# Nanobody design against a Streptomyces termitum isomerase

The nanobody covers two neighbouring helical stretches of an isomerase from Streptomyces termitum. Alanines and leucines make this surface largely nonpolar, with a glutamate on one helix and an arginine and a lysine on the other.

Target sequence: MPQIAVDHSAPLDRRGFALALHALLAEATGVPAAACTTRFRRVEEAFTGTGTAERAVAHVDIVLRYGRHDDAKRRISKAVLALLRGHLAPPGDARLSVEIRDFENSYVEG

Starting nanobody: DVQLQASGGGSVQAGGSLRLSCVASQNSGIPVMMGWYRQVPGSQRERVALIAGSTKFYAGSVEGRFTISRDNAKNSIYLQMNNLKPEDSAVYYCRAFYGRWYWGQGTQVTVSS

Here is the predicted structure of the unmutated complex.
Amino acid sequence: MPQIAVDHSAPLDRRGFALALHALLAEATGVPAAACTTRFRRVEEAFTGTGTAERAVAHVDIVLRYGRHDDAKRRISKAVLALLRGHLAPPGDARLSVEIRDFENSYVEG
Amino acid sequence: DVQLQASGGGSVQAGGSLRLSCVASQNSGIPVMMGWYRQVPGSQRERVALIAGSTKFYAGSVEGRFTISRDNAKNSIYLQMNNLKPEDSAVYYCRAFYGRWYWGQGTQVTVSS
């Protein structure tokens, strides 16, 4: 039921990251890792800052059920950022970001 | 394969302190995510602490008393346990994530009243 999307141009160990992320979310939220879904989307082109030097990017968007304090979400996001950096393959200088949002009331699963 | 060595357990009076250590084999690389669990015989294992990067998570029963820390140069994590209570008596296990969880051998902590 946690829904995760990863937009990236940085080379990334996708499977390794997804497994680690699902394990982290299970520990931090109590939701089983098996309930997590992570989707990867290739970023064809990204421009950052002034555009004078191309820098690879990766952004992780996590949607969870509501009810967590912003402080708890921020701590989880920082942990996810560390996992993301650790799964760059190869390691490198990339602009990385993570956000956690709550599902809207319209969310349903099949 | 991954090998984890936990140490530092022992007997202590209530109110005392202990420091647990866990070393992961150098062949395993440095995992981003490591932690401590504990188990009393006949009970389920209980999460005590987790560290992911520099971010720390604690069970409510130990927050403010226990501190997890990490030494990447030594491929180690530590659990500083202060103000120990008899209910903290358990076998403590460390674990690390390398695509799946790997567990260390347990170390016994006994807190007498």

Residues are numbered sequentially along each chain, not by an antibody scheme. At the start, CDR3 lies on target Leu19, Ala20, Ala23 and Glu27, CDR2 reaches target Arg75, Ile76 and Ala79, and CDR1 touches both helices. Binder Tyr37, Arg47 and Arg95 make polar contacts with target Glu27.

All structures and outcomes here are computed predictions, with no laboratory measurement behind them. Each design mutates the parent, meaning the best binder so far, and is compared with it.

## 1. Phe57 to Leu, Arg95 to Tyr

Mutating Phe57 to Leu and Arg95 to Tyr is predicted to weaken binding greatly. In the parent, Phe57 in CDR2 rests against target Ala28, Arg75, Ile76 and Ala79, while Arg95 in CDR3 forms a salt bridge with target Glu27. The variant cannot be placed reliably; losing the ring, the charge or both could be responsible.

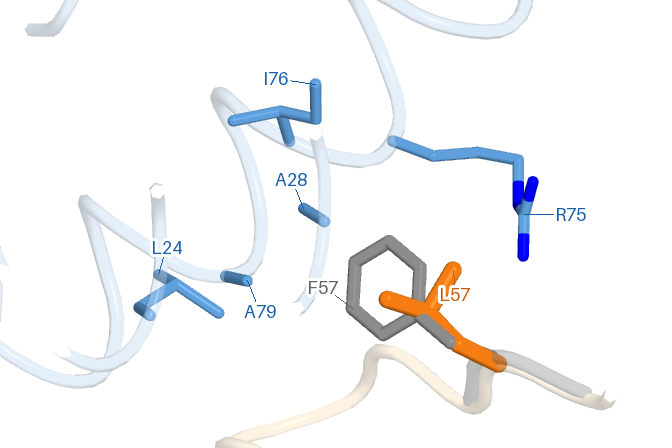
Phe57 to Leu, overlaid on the parent's pose by target Leu24, Ala28, Arg75, Ile76 and Ala79, with the old side chain gray, the new one orange and target residues blue. These views use one predicted model apiece and draw its polar contacts as dashes; the text follows the consensus of the predictions, so the two can differ.

## 2. Ala52 to Val, Lys56 to Ala

With Ala52 to Val and Lys56 to Ala in CDR2, the design is predicted to bind better and becomes the parent. Val52 keeps the contact with target Ala79 and adds Leu24 and Leu83, while binder Met33 gains target Ala20. Position 56 still hydrogen-bonds to target Arg75 through its backbone. Fuller nonpolar packing is a plausible cause, though neither mutation is tested alone.

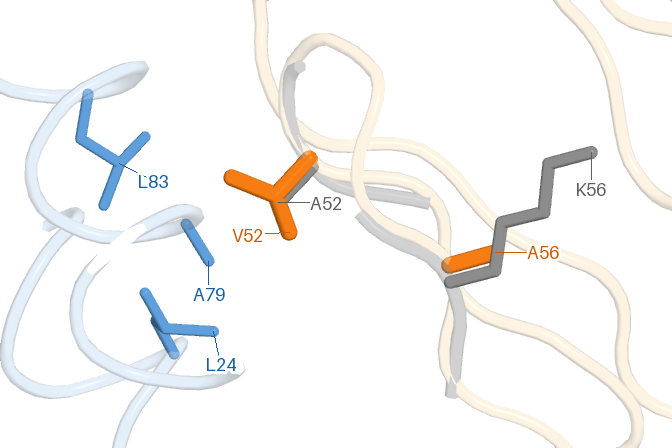
Ala52 to Val and Lys56 to Ala, with target Leu24, Ala79 and Leu83.

## 3. Met33 to Phe, Leu50 to Tyr

Met33 to Phe with Leu50 to Tyr gives a much poorer predicted binder. The parent's Met33 in CDR1 touches target Ala20, Ala23 and Leu24, and its Leu50 in CDR2 lies against target Glu27. No dependable pose emerges, perhaps because rigid rings crowd this helix.

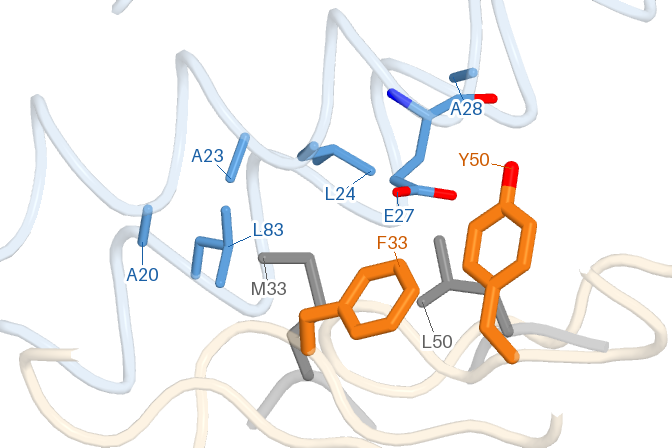
Met33 to Phe and Leu50 to Tyr, overlaid on the parent's pose by target Ala20, Ala23, Leu24 and Glu27.

## 4. Leu50 to Arg, Arg95 to Tyr

The combination of Leu50 to Arg and Arg95 to Tyr is predicted to be strongly deleterious. Both original residues contact target Glu27. The nanobody now sits differently, with Arg50 paired to target Asp13 and Tyr95 lacking a consistent partner. A charge at 50 apparently does not substitute for the one at 95.

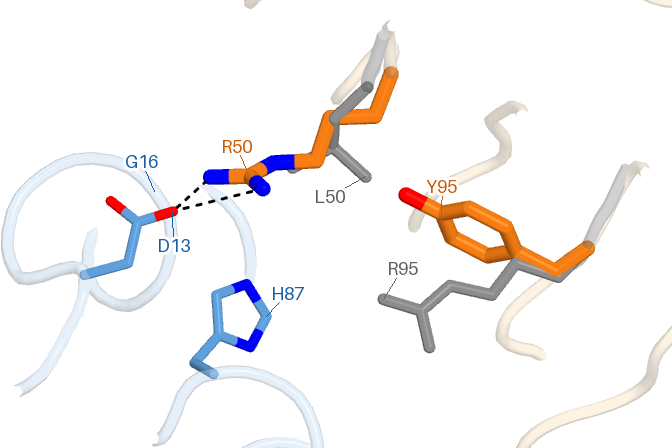
Leu50 to Arg and Arg95 to Tyr, with the parent overlaid on the new pose by target Asp13, Gly16 and His87.

## 5. Thr55 to Val

Thr55 to Val is predicted to strengthen binding and is carried forward. This CDR2 position stays on target Ala79 and trades Arg75 for Lys78. Swapping a hydroxyl for a methyl preserves the branched shape and probably better suits the alanine and the hydrocarbon part of the lysine.

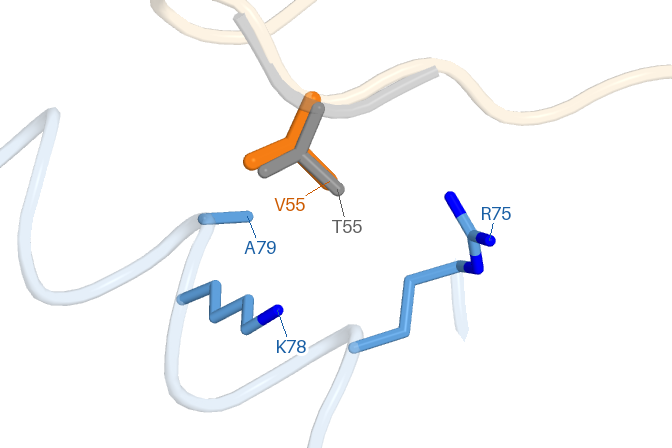
Thr55 to Val, with target Arg75, Lys78 and Ala79.

## 6. Met33 to Tyr

The design carrying Met33 to Tyr is expected to be a much weaker binder. Methionine's packing against target Ala20, Ala23 and Leu24 gives way to an uncertain pose. This single mutation suggests that an aromatic ring fits poorly here, consistent with design 3.

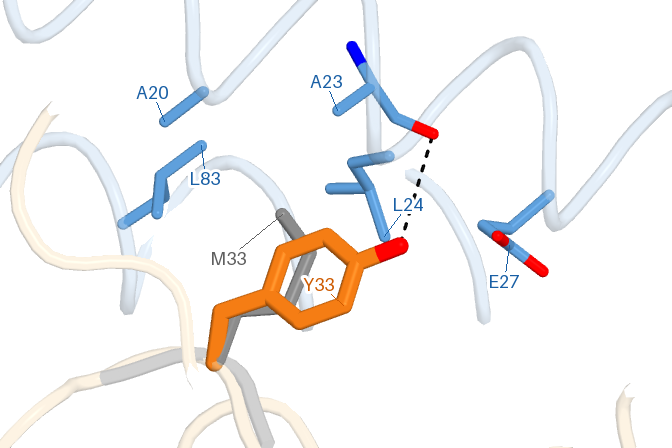
Met33 to Tyr, with target Ala20, Ala23, Leu24, Glu27 and Leu83.

## 7. Ala56 to Val, Phe57 to Val

After Ala56 to Val and Phe57 to Val, the nanobody is predicted to bind far worse. The backbone hydrogen bond to target Arg75 disappears, as does the ring's packing on Arg75, Ile76 and Ala79. Binder Arg47 and Leu50 also lose target Glu27, suggesting that this end of CDR2 helps seat the wider interface.

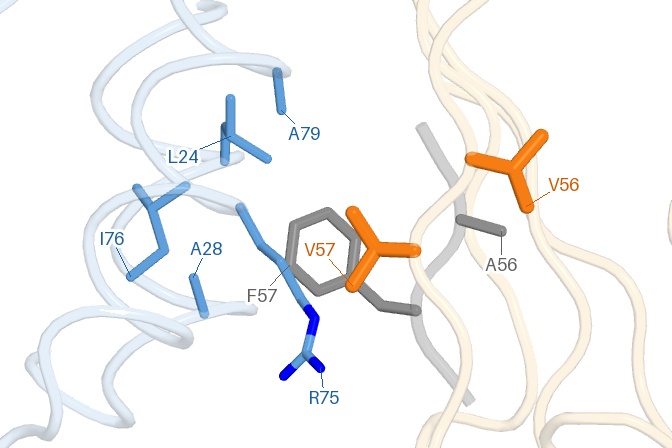
Ala56 to Val and Phe57 to Val, with target Arg75, Ile76 and Ala79.

## 8. Val32 to Trp, Phe97 to Lys

Val32 to Trp and Phe97 to Lys together are predicted to weaken binding sharply. In the parent, Val32 in CDR1 meets target Ala82 and Leu83, and Phe97 in CDR3 covers target Leu19, Ala20 and Ala23. The variant has no trustworthy pose. Added bulk or a charge on a nonpolar patch could each explain this.

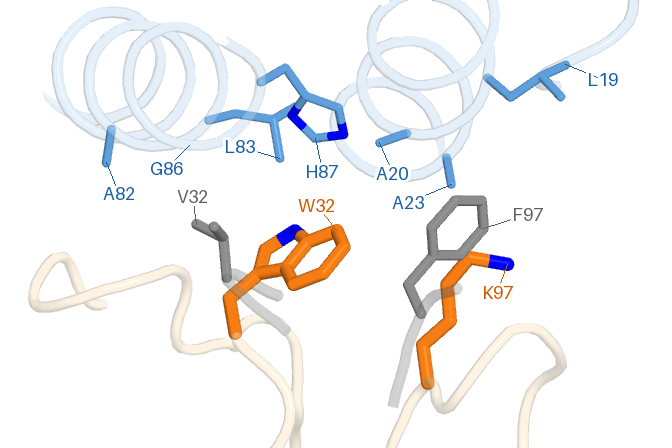
Val32 to Trp and Phe97 to Lys, with target Leu19, Ala20, Ala23, Ala82 and Leu83.

## 9. Leu50 to Phe, Phe57 to Ser

Changing Leu50 to Phe and Phe57 to Ser yields a far poorer predicted binder. Position 50 loses target Glu27, and position 57 loses target Arg75, Ile76 and Ala79. The backbone bond from binder Ala56 also goes, along with Trp101's contact with target Glu27. Serine is probably too small to replace the ring, although Phe50 may contribute.

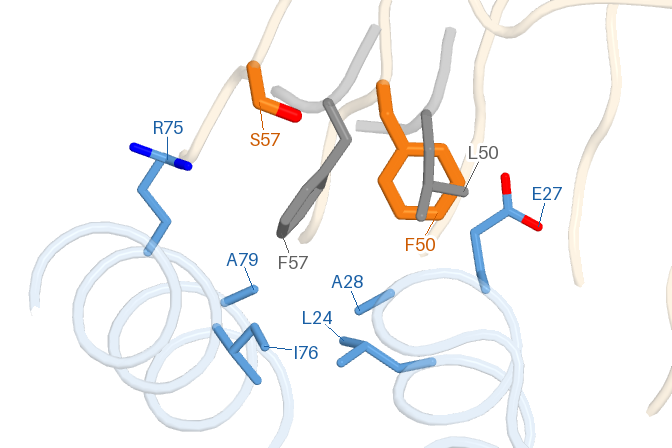
Leu50 to Phe and Phe57 to Ser, with target Glu27, Arg75, Ile76 and Ala79.

## 10. Val52 to Thr, Arg95 to Lys

Val52 to Thr with Arg95 to Lys is predicted to be deleterious. Thr52 still touches target Ala79 and Leu83, Lys95 retains the salt bridge to target Glu27, and binder Val32 shifts from target Ala82 to His87. These contacts explain little. A hydroxyl in a nonpolar spot, or lysine's more limited hydrogen bonding, may carry a cost.

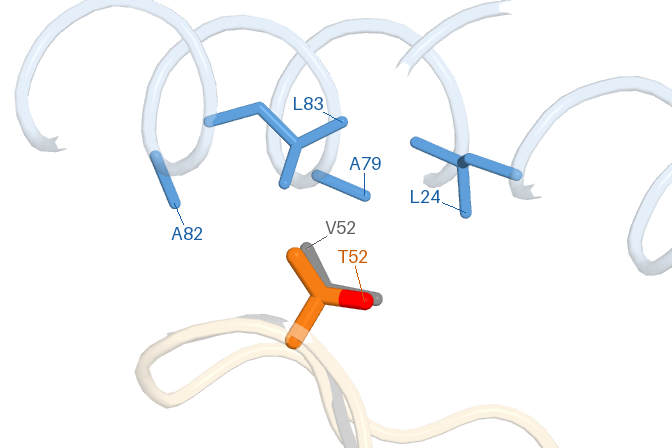
Val52 to Thr, with target Leu24, Ala79, Ala82 and Leu83.

## 11. Val32 to Asn, Phe57 to Tyr

With Val32 to Asn and Phe57 to Tyr, the design is predicted to bind worse. Asn32 hydrogen-bonds to the target backbone at Ala82, and Tyr57 does so at Arg75 and Ile76, while packing on target Leu83, Arg75 and Ala79 persists. The new bonds may not repay the cost of removing polar groups from water.

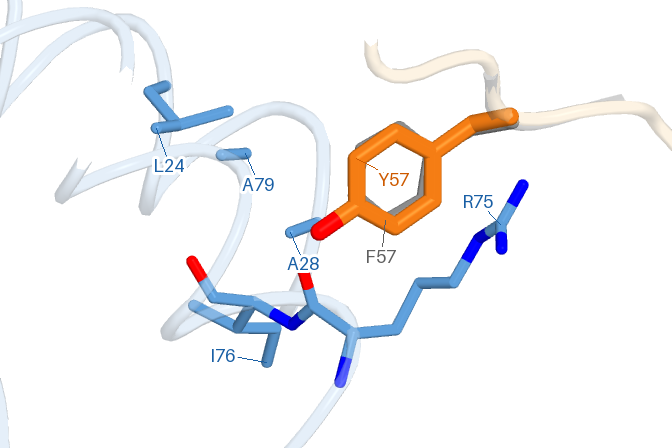
Phe57 to Tyr, with target Leu24, Ala28, Arg75, Ile76 and Ala79.

## 12. Val32 to Leu, Met33 to Ile

The design with Val32 to Leu and Met33 to Ile is expected to be a stronger binder and becomes the parent. Leu32 keeps target Leu83 and exchanges Ala82 for Gly86. Ile33 keeps target Ala20 and Leu24 and exchanges Ala23 for Leu83, spanning both helices. Binder Val52 also regains target Leu24. Together, the mutations seem to tighten the aliphatic packing.

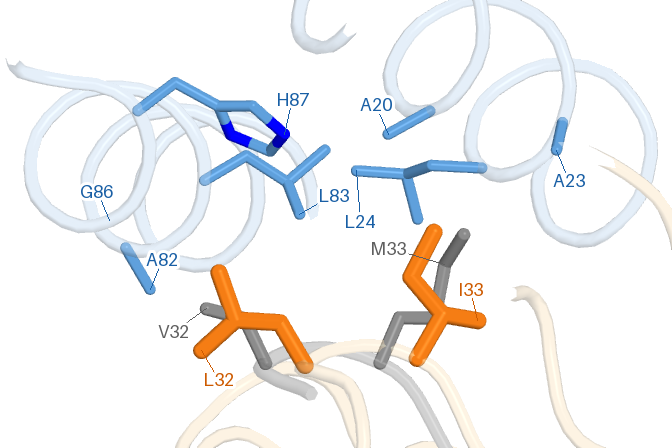
Val32 to Leu and Met33 to Ile, with target Ala20, Leu24, Leu83 and Gly86.

## 13. Met34 to Arg, Ala56 to Pro

Met34 to Arg plus Ala56 to Pro is predicted to weaken binding greatly. Proline, which lacks a backbone NH, loses the hydrogen bond and only grazes target Arg75. Binder Arg47 loses its salt bridge and hydrogen bond to target Glu27. Position 34 in CDR1 has no regular target contact either way, but arginine there could disturb the nanobody's fold.

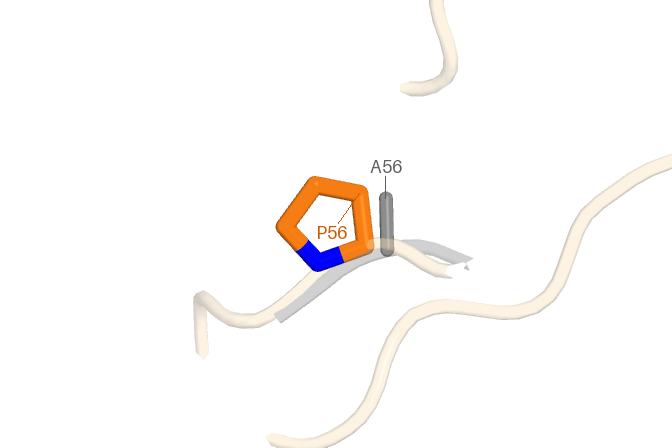
Ala56 to Pro, with no target residue near enough to draw.

## 14. Val52 to Pro, Trp101 to Tyr

Mutating Val52 to Pro and Trp101 to Tyr makes a much poorer predicted binder. The parent's Val52 sits among target Leu24, Ala79 and Leu83, and its Trp101 in CDR3 covers target Ala23 and Glu27. The new placement is uncertain. Proline may distort CDR2, or the smaller ring may cover too little.

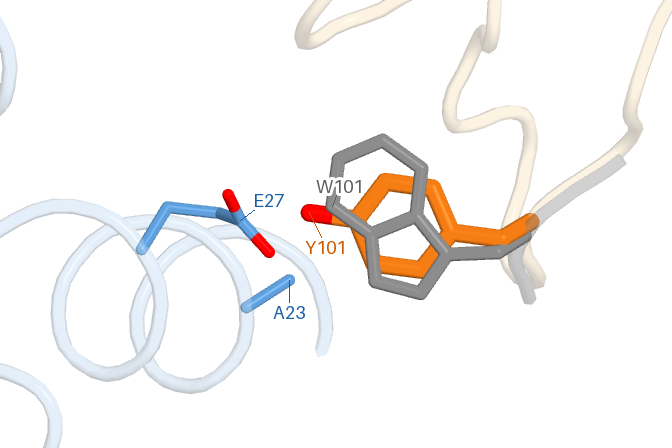
Trp101 to Tyr, overlaid on the parent's pose by target Ala23 and Glu27.

## 15. Ile33 to Val, Phe97 to Met

Ile33 to Val with Phe97 to Met is predicted to be highly deleterious. Ile33 reaches target Ala20, Leu24 and Leu83 in the parent, and Phe97 covers target Leu19, Ala20 and Ala23. Both replacements are nonpolar, yet no reliable pose results, so size and shape probably matter at one or both positions.

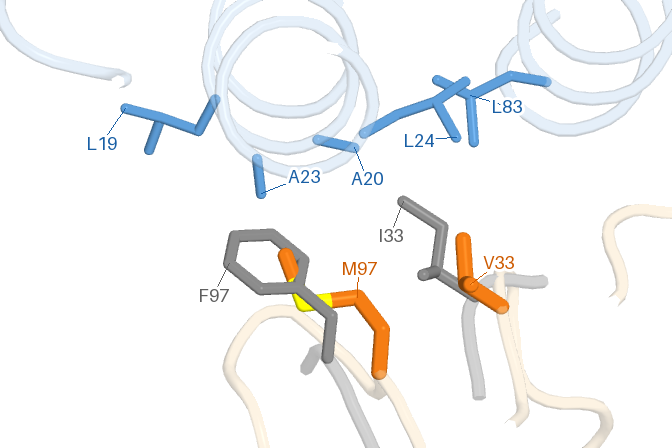
Ile33 to Val and Phe97 to Met, overlaid on the parent's pose by target Leu19, Ala20, Ala23, Leu24 and Leu83.

## 16. Ser54 to Asp

Ser54 to Asp is predicted to be neutral, and the parent is kept. Neither residue holds a contact with the target, which probably explains why this CDR2 position tolerates a charge.

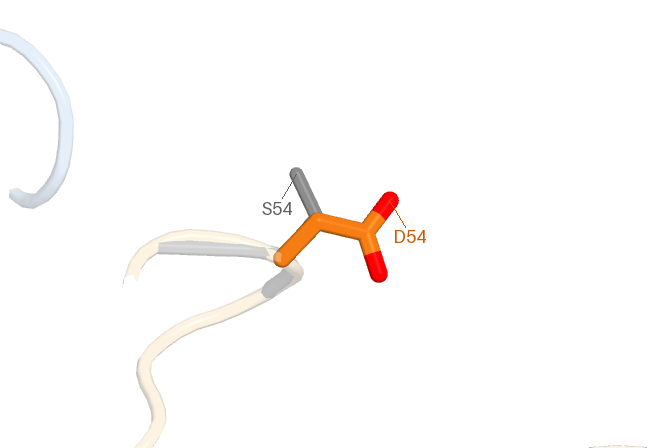
Ser54 to Asp, with no target residue close enough to show.

## 17. Val55 to His

With Val55 to His, the nanobody is predicted to bind much worse. Valine lies against target Lys78 and Ala79, whereas the histidine variant cannot be positioned with confidence. Taken with design 5, this suggests a preference for a compact, nonpolar side chain.

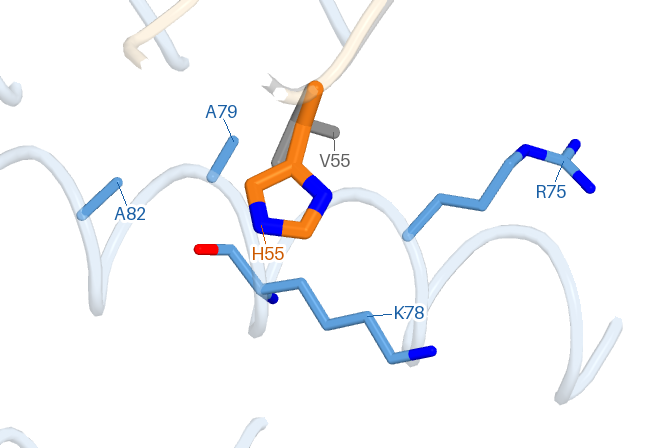
Val55 to His, with target Arg75, Lys78, Ala79 and Ala82.

## What the predictions favor

Design 12 is the best overall and is expected to be a far stronger binder than the start. It carries Val32 to Leu, Met33 to Ile, Ala52 to Val, Thr55 to Val and Lys56 to Ala.

Final nanobody: DVQLQASGGGSVQAGGSLRLSCVASQNSGIPLIMGWYRQVPGSQRERVALIVGSVAFYAGSVEGRFTISRDNAKNSIYLQMNNLKPEDSAVYYCRAFYGRWYWGQGTQVTVSS

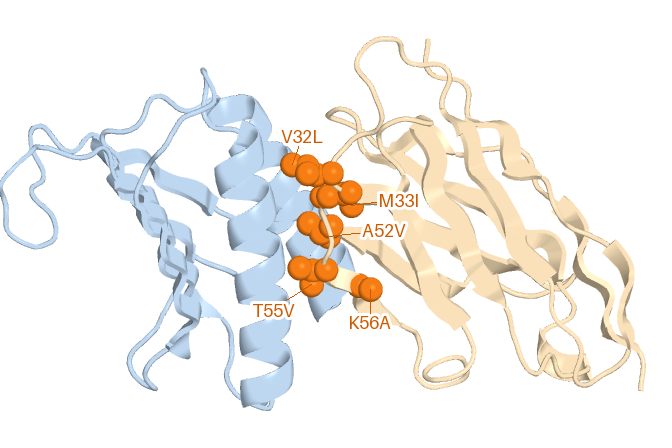
The final complex, with the target pale blue, the binder pale orange and side chains that differ from the start as orange spheres.

The predictions favor aliphatic side chains at binder positions 32, 33 and 52, around target Leu24 and Leu83, and valine at 55 against target Lys78 and Ala79. Aromatic residues flank them: binder Phe57 on target Leu24, Arg75, Ile76 and Ala79, and binder Phe97 and Trp101 around target Ala23. Target Glu27 is best served by salt bridges from binder Arg47 and Arg95, a hydrogen bond from Tyr37 and packing from Leu50. The binder backbone at 56 should remain free to bond to target Arg75.

The clearest things to avoid in the binder are tyrosine at 33 and histidine at 55, each tested alone. Paired mutations argue less directly against polar residues at 32 or 52, proline at 52 or 56, larger residues at 50, and replacing Phe57, Arg95, Phe97 or Trp101.